# Refining a minibinder against octopus profilin

The target is profilin from octopus: MASWNDYVKTIQKSCGDCDKGCILGRDGTIWTTSQDNVLNISPEEASKFASSINDQQNDTLSSTGVTMCGEKYNFIRKDDRFLFCKKGGQGSLSIQWSEKSIIVAHCKEGGSTGKVNEALHKTMSHLEHCDY

The starting binder is: SLSSIISALKEEVAKLEKDLSPEEKDEAYDEAEEEFKKFRKALGGEKLDDDAEDVIDLIILILYIELLKKKKSQ

Here is the predicted structure of the unmutated complex.
């Protein structure tokens, strides 16, 4: 059985500009484990984000942004079950979710967000077809 | 204030994005980043590093708005 970390590696094999990523449950539990390719966010950060999209607080993300690894990423845009945030000098966060899972993909500073987002969408689609 | 300017720019982004596909929005954003890289390189890069992250984010947001307008005018 593939580990959750292997799904992050799948995104990274499709797009090398994705340097880190992680996968959470909709309850805020972190499914990925600490590794070099994993965005090692705190349980508090994961719980706060999951809460924001589960409750009707999605609109507040446009003003608060998202904090991950202690860095505040400013809101840029959202689409259906997708959020894109940026912190100058640190790169960007592309976040997509299903009914059961959340994937966070970090794009390195200067990388192509469009390519990262394409790889993220494909990987999320695969998880959804596996009922995640 | 700076926060009210940022809020107004975010509202403009949301307005401009309404009829654009995710691919068009991604393209516009990547173009805005490329324009910012040219700007930063022309300025020597290092002058914007320390306290400039919010200013960098503001400049990129302004550039993104201009690129979104370009996409909508077709």
């Amino acid at each position: 059985m593939a580990s959750w970390n292997d799904y992050v590696k799948t995104i990274q094999k499709s797009c090398g500009d994705c340097d880190k990523g992680c996968i959470l449950g909709r309850d805020g539990t972190i499914w990925t484990t600490s590794q070099d390719n994993v965005l090692n966010i705190s349980p508090e950060e994961a719980s706060k984000f999951a809460s924001s999209i589960n409750d009707q607080q999605n609109d507040t993300l446009s003003s608060t942004g998202v904090t991950m690894c202690g860095e505040k990423y400013n809101f840029i845009r959202k689409d259906d079950r997708f959020l894109f945030c940026k912190k100058g000098g640190q790169g960007s966060l592309s976040i997509q979710w299903s009914e059961k899972s959340i994937i966070v993909a970090h794009c390195k500073e200067g990388g192509s967000t469009g390519k990262v987002n394409e790889a993220l969408h494909k990987t999320m689609s695969h998880l959804e077809h596996c009922d995640y | 204030s700076l926060s009210s300017i940022i809020s107004a720019l975010k509202e403009e982004v949301a307005k401009l994005e309404k009829d654009l596909s995710p691919e068009e929005k991604d393209e516009a954003y990547d173009e805005a980043e490329e324009e910012f890289k040219k700007f930063r390189k022309a300025l020597g890069g290092e002058k914007l590093d320390d306290d400039a992250e919010d200013v960098i984010d503001l400049i990129i947001l302004i550039l993104y708005i201009e690129l979104l307008k370009k996409k909508k005018s077709q």

All structures and binding outcomes here come from computation, not measurement.

## Round 1: Lys25 to Pro, Asp26 to Glu

These replacements greatly reduce predicted affinity for the target. In the starting design, our first reference, binder Lys25 and Asp26 form salt bridges with target Asp79 and Arg77, respectively. The variant cannot be placed reliably on profilin, perhaps because proline both removes a charge and distorts helix 2.

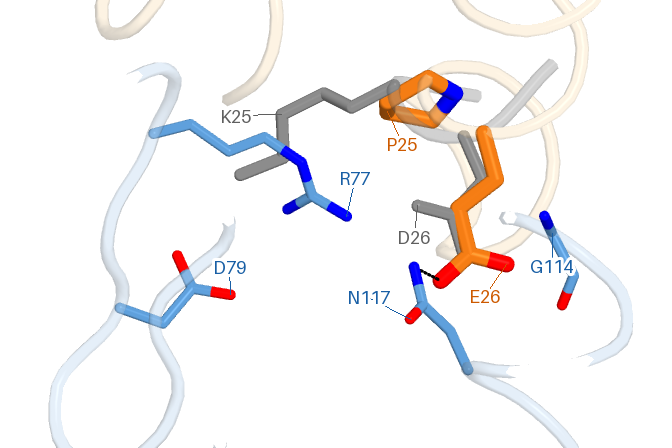
Asp26 to Glu and Lys25 to Pro, with old side chains gray, new ones orange, and target Arg77, Asp79, Gly114 and Asn117 blue. Throughout, dashed lines are the polar contacts of just the one model drawn; a bond that most other predictions lack is treated as absent in the text.

## Round 2: Pro22 to Ala, Asp30 to Glu

This pair is predicted to make the design bind worse. Binder Pro22 only grazes profilin, whereas Asp30 hydrogen-bonds to target Ser112, Thr113 and Gly114. A longer glutamate may fit there poorly, but the variant's binding position is too uncertain to tell.

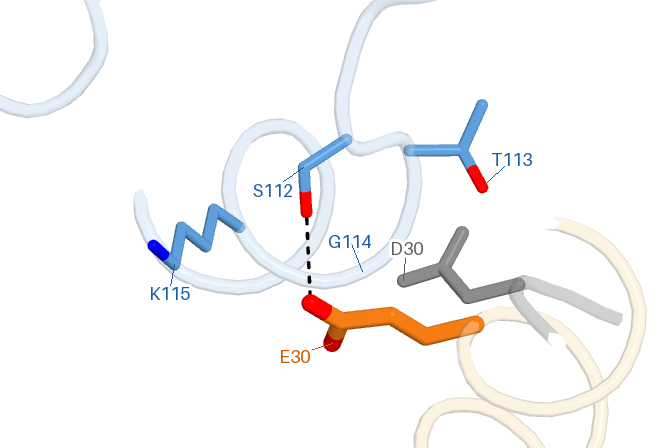
Asp30 to Glu beside target Ser112, Thr113, Gly114 and Lys115.

## Round 3: Leu61 to Tyr

With Leu61 to Tyr, interaction with the target is expected to be favored. This helix 3 leucine scarcely reaches target Ile76, while tyrosine rests against it and hydrogen-bonds to its backbone. That combination apparently outweighs losses elsewhere, including the salt bridge from binder Glu53 to target Lys87. The variant becomes the reference.

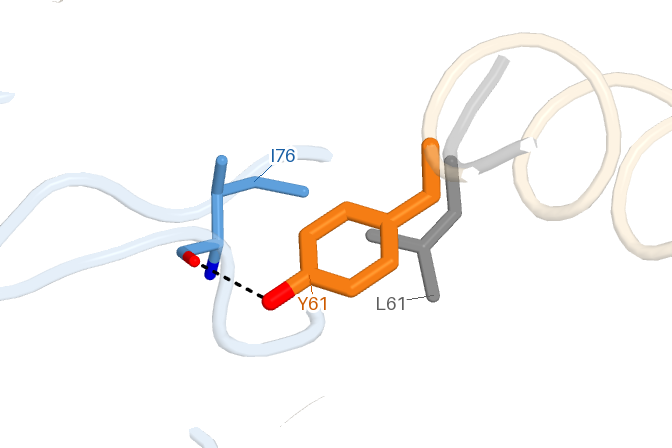
Leu61 to Tyr beside target Ile76.

## Round 4: Pro22 to Phe, Lys37 to Arg

These replacements reduce predicted affinity. Binder Phe22 gains packing against target Asp79, Phe82 and Asn117, while Arg37, like the lysine, only brushes target Gly110. Binder Glu53 regains its salt bridge, and Asp30 loses its hydrogen bond to target Ser112. These mixed changes do not clearly explain the decline.

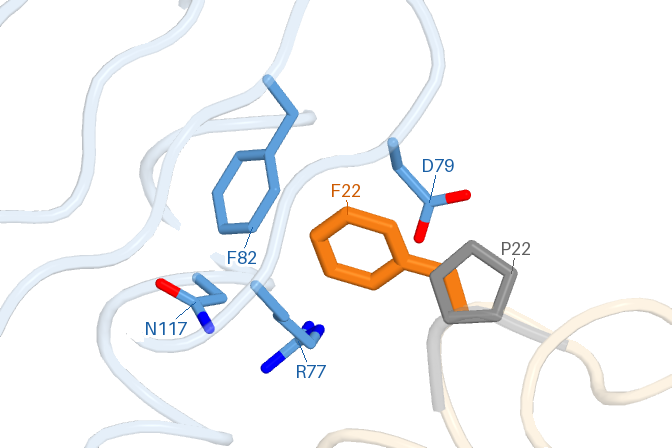
Pro22 to Phe near target Arg77, Asp79, Phe82 and Asn117.

## Round 5: Pro22 to Phe

Alone, Pro22 to Phe is predicted to make the design bind far worse. Proline lightly touches target Arg77 and Asp79, and the variant yields no dependable arrangement to compare. The smaller loss in round 4 suggests that binder Arg37 softens the cost of this phenylalanine.

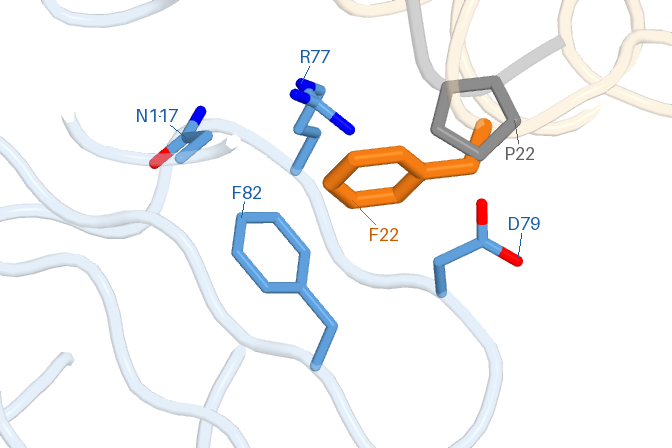
Pro22 to Phe with target Arg77, Asp79, Phe82 and Asn117.

## Round 6: Phe36 to Glu

With Phe36 to Glu, the modelled interaction is favored. Phenylalanine makes no lasting target contact from helix 2, but glutamate forms a salt bridge with target Lys86, which seems to repay the cost of lying near target Glu109. Binder Glu33 also gains hydrogen bonds to target Thr113, as binder Asp30 loses bonds to that residue and its neighbor Ser112. This is the new reference.

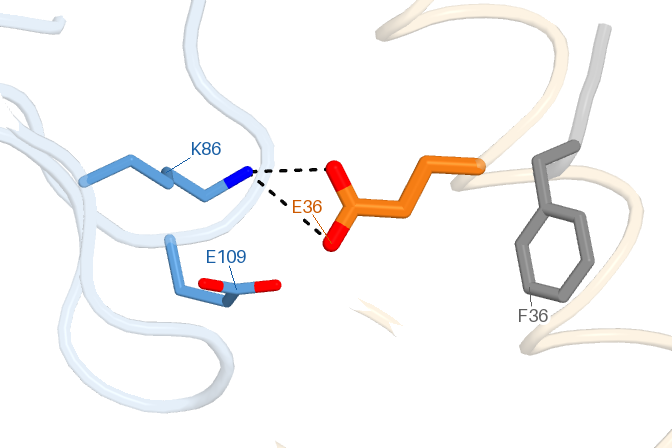
Phe36 to Glu near target Lys86 and Glu109.

## Round 7: Glu36 to Tyr, Lys47 to Asn

These replacements sharply reduce predicted affinity. Neither new residue holds a target contact: position 36 loses its bridge to target Lys86, and loop position 47 its faint touch on target Gln90. Binder Glu33 also lets go of target Thr113. Losing the acid is the likelier cause, though the replacements are not tested separately.

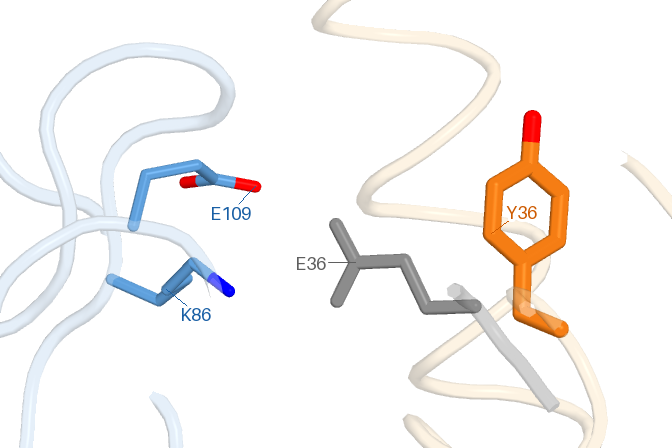
Glu36 to Tyr near target Lys86 and Glu109.

## Round 8: Lys15 to Glu

Lys15 to Glu leaves predicted binding about the same. Neither side chain steadily contacts profilin from this helix 1 position, which probably explains why even a charge reversal is tolerated. The reference keeps Lys15.

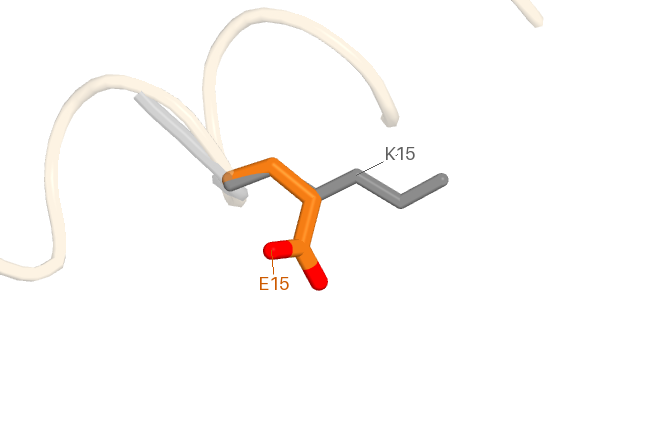
Lys15 to Glu, with no target residue close enough to draw.

## Round 9: Lys10 to Gln, Lys37 to Arg

With this pair, interaction is predicted to be favored. Binder Gln10 preserves the lysine's contacts with target Ser62 and Phe75. Binder Arg37 keeps the backbone hydrogen bond to target Gly110 and adds one to Gly111. Arginine's broad, donor-rich tip suits exposed loop carbonyls and may explain the gain, but both replacements enter the reference together.

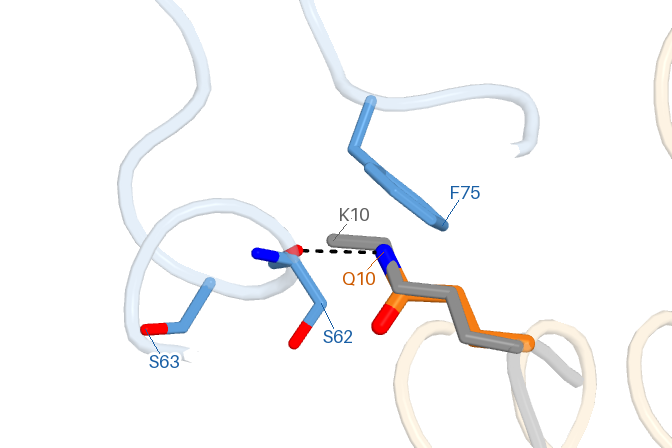
Lys10 to Gln beside target Ser62, Ser63 and Phe75.

## Round 10: Asp26 to Phe, Glu36 to Gln

These replacements greatly reduce computed affinity. They remove the binder charges that pair with target Arg77 and Lys86, and no trustworthy complex emerges. The salt bridges probably help position helix 2, although their separate contributions are unresolved.

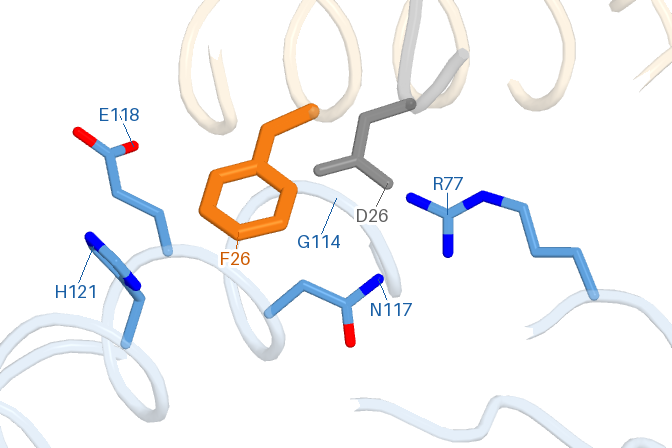
Asp26 to Phe among target Arg77, Gly114, Asn117, Glu118 and His121.

## Round 11: Glu33 to Leu

Glu33 to Leu is expected to make the design bind far worse. Glutamate hydrogen-bonds to both the side chain and backbone of target Thr113. Leucine's side chain cannot do this, and merely skims target Lys86 and Gly111. Binder Glu36 also loses its salt bridge, and Arg37 its bond to target Gly111, suggesting that Glu33 supports a wider polar network.

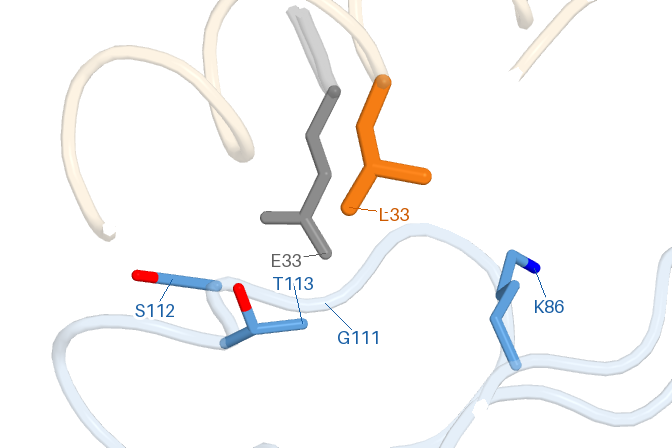
Glu33 to Leu near target Lys86, Gly111, Ser112 and Thr113.

## Round 12: Ile6 to Met, Pro22 to Phe

With these replacements, the predicted interaction is favored. Binder Met6 just reaches target Asn74, where isoleucine has no stable contact. Binder Phe22 turns proline's light touch into packing across target Arg77, Asp79, Phe82, Asn117 and His121. Binder Gln10 also gains a backbone hydrogen bond to target Phe75, and binder Asp57 a salt bridge to target Lys86.

Both replacements join the reference. The contrast with rounds 4 and 5 suggests that the value of Phe22 depends on its context, whether Met6 or the replacements adopted since.

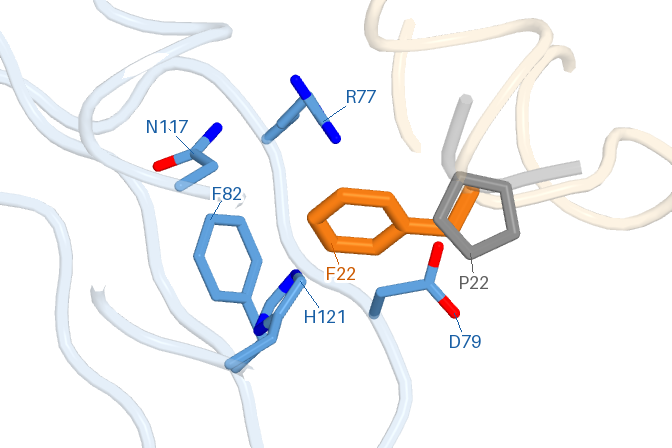
Pro22 to Phe among target Arg77, Asp79, Phe82, Asn117 and His121.

## Round 13: Glu17 to Asp, Phe22 to Tyr

These replacements reduce predicted affinity. The shorter binder Asp17 loses glutamate's hydrogen bond to the backbone of target Lys78, and binder Tyr22 loses packing against target Arg77 and Asn117. The bridge from binder Asp57 to target Lys86 also disappears. Either replacement could be responsible, conservative as both look.

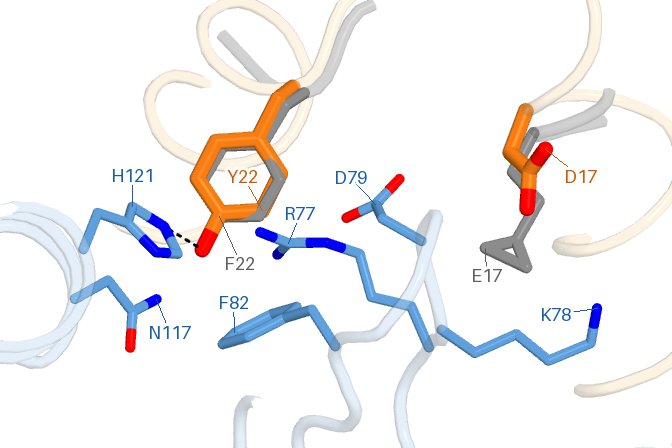
Phe22 to Tyr and Glu17 to Asp near target Arg77, Lys78, Asp79, Phe82, Asn117 and His121.

## Round 14: Gln10 to Lys, Phe22 to Met

This pair is predicted to make the design bind far worse. Binder Lys10 hydrogen-bonds to the backbone of target Ser62 instead of Phe75. Binder Met22 retains packing only against target Asp79 and Phe82, while binder Arg37 loses its bonds to the target loop. A flexible chain may cover this surface less well than a ring, though Lys10 could contribute.

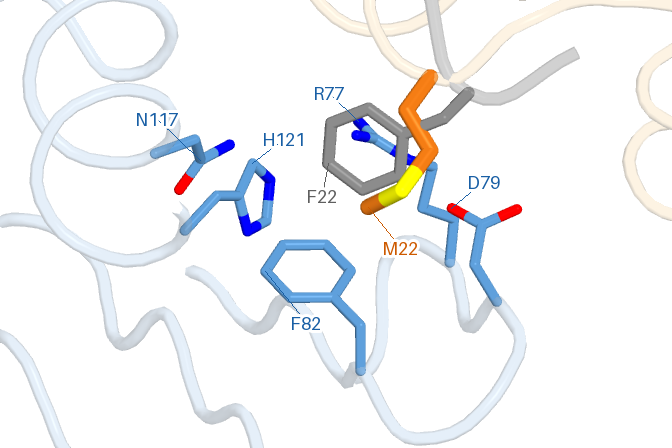
Phe22 to Met among target Arg77, Asp79, Phe82, Asn117 and His121.

## Round 15: Glu53 to Tyr

With Glu53 to Tyr, the modelled interaction is strongly disfavored. This helix 3 glutamate lies against target Gly88 and hydrogen-bonds to the Gly89 backbone. Tyrosine loses that bond but contacts both glycines and target Glu109. Meanwhile, binder Glu33 loses its packing and backbone bond to target Thr113, so the bulky ring may shift the binder away from more valuable contacts.

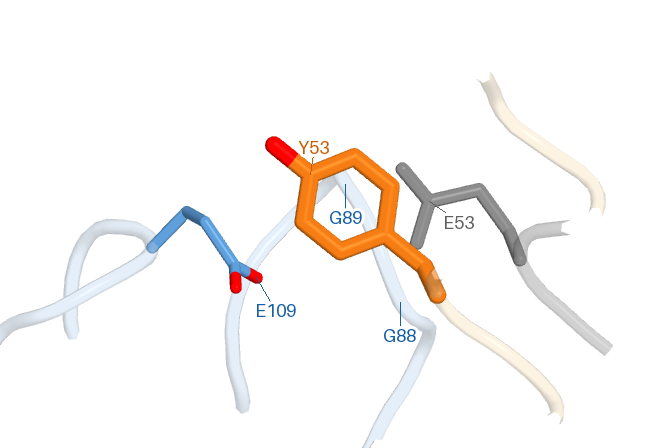
Glu53 to Tyr beside target Gly88, Gly89 and Glu109.

## Round 16: Arg40 to Ile, Tyr61 to Phe

These replacements reduce computed affinity. Binder Ile40 removes a positive charge near target Lys86 but gives up a salt bridge with target Glu109. Binder Phe61 still rests on target Ile76, yet lacks the hydroxyl that bonds to its backbone. Other helix 3 contacts rearrange too, so no single loss can be blamed.

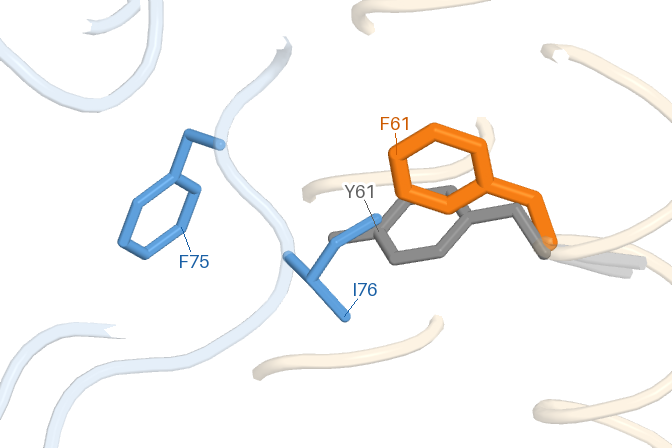
Tyr61 to Phe beside target Phe75 and Ile76.

## Round 17: Glu17 to Thr, Glu53 to Asn

This pair is predicted to make the design bind better. Binder Thr17 gives up contact with target Lys78, while binder Asn53 stays against target Gly88 without the hydrogen bond to Gly89. Binder Arg40 no longer sits close to target Lys86, which may ease repulsion, but the contacts otherwise leave the gain unexplained. Both replacements enter the reference.

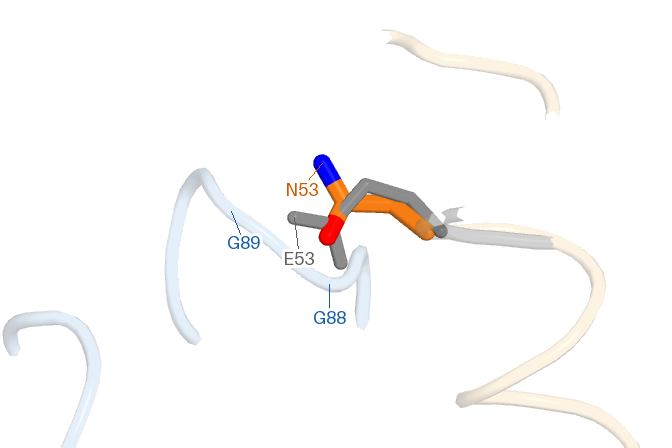
Glu53 to Asn beside target Gly88 and Gly89.

## Round 18: Gln10 to Leu

With Gln10 to Leu, the predicted interaction is essentially unaffected. Leucine keeps the packing against target Phe75 but loses the backbone hydrogen bond. Binder Asn53 gains a bond to target Gly88, perhaps offsetting this and the lost bridge from binder Asp57 to target Lys86. The reference keeps Gln10.

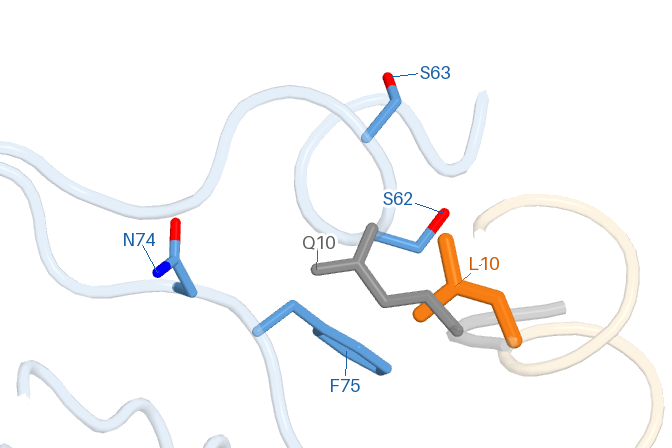
Gln10 to Leu near target Ser62, Ser63, Asn74 and Phe75.

## What this profilin wants from a binder

The best design comes from round 17 and is predicted to bind far better than the start. Its new residues are Met6, Gln10, Thr17, Phe22, Glu36, Arg37, Asn53 and Tyr61.

Its sequence is: SLSSIMSALQEEVAKLTKDLSFEEKDEAYDEAEEEERKFRKALGGEKLDDDANDVIDLIIYILYIELLKKKKSQ

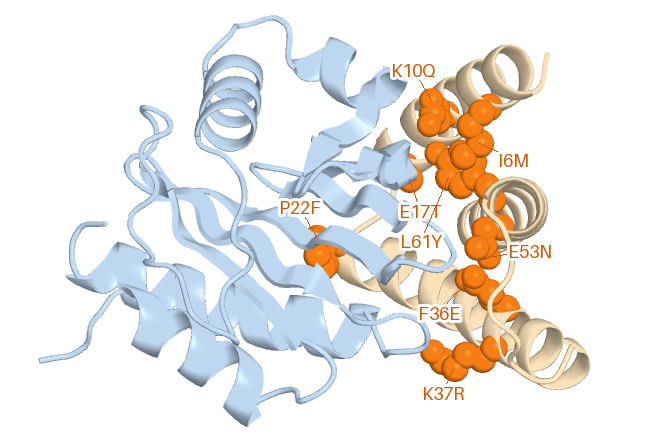
The final complex, with the target pale blue, the binder pale orange and side chains that differ from the start as orange spheres.

The predictions favor a largely polar face on helix 2. Acids at binder positions 26 and 36 pair with target Arg77 and Lys86, and binder Glu33 hydrogen-bonds to target Thr113. Basic binder residues complement them: Lys25 meets target Asp79, Arg40 meets target Glu109, and Arg37 reaches the backbone of target Gly110 and Gly111.

Aromatic rings are favored at particular sites. Binder Tyr29, Tyr61 and Tyr64 gather around target Ile76, with Tyr61 also bonding to its backbone. Binder Phe22 covers target Asp79, Phe82 and Asn117, but is favored only in the later background. On helix 3, binder Asp54 and Asp57 pair with target Lys87 and Lys86, and a compact Asn53 fits against target Gly88. Binder position 10 accepts glutamine or leucine, and position 15 either charge.

The predictions argue against stripping the acids from binder positions 26, 33 and 36, or placing a bulky ring at 53. Proline at 25, tyrosine or methionine at 22, and isoleucine at 40 with phenylalanine at 61 also warrant caution, although that evidence comes from paired replacements.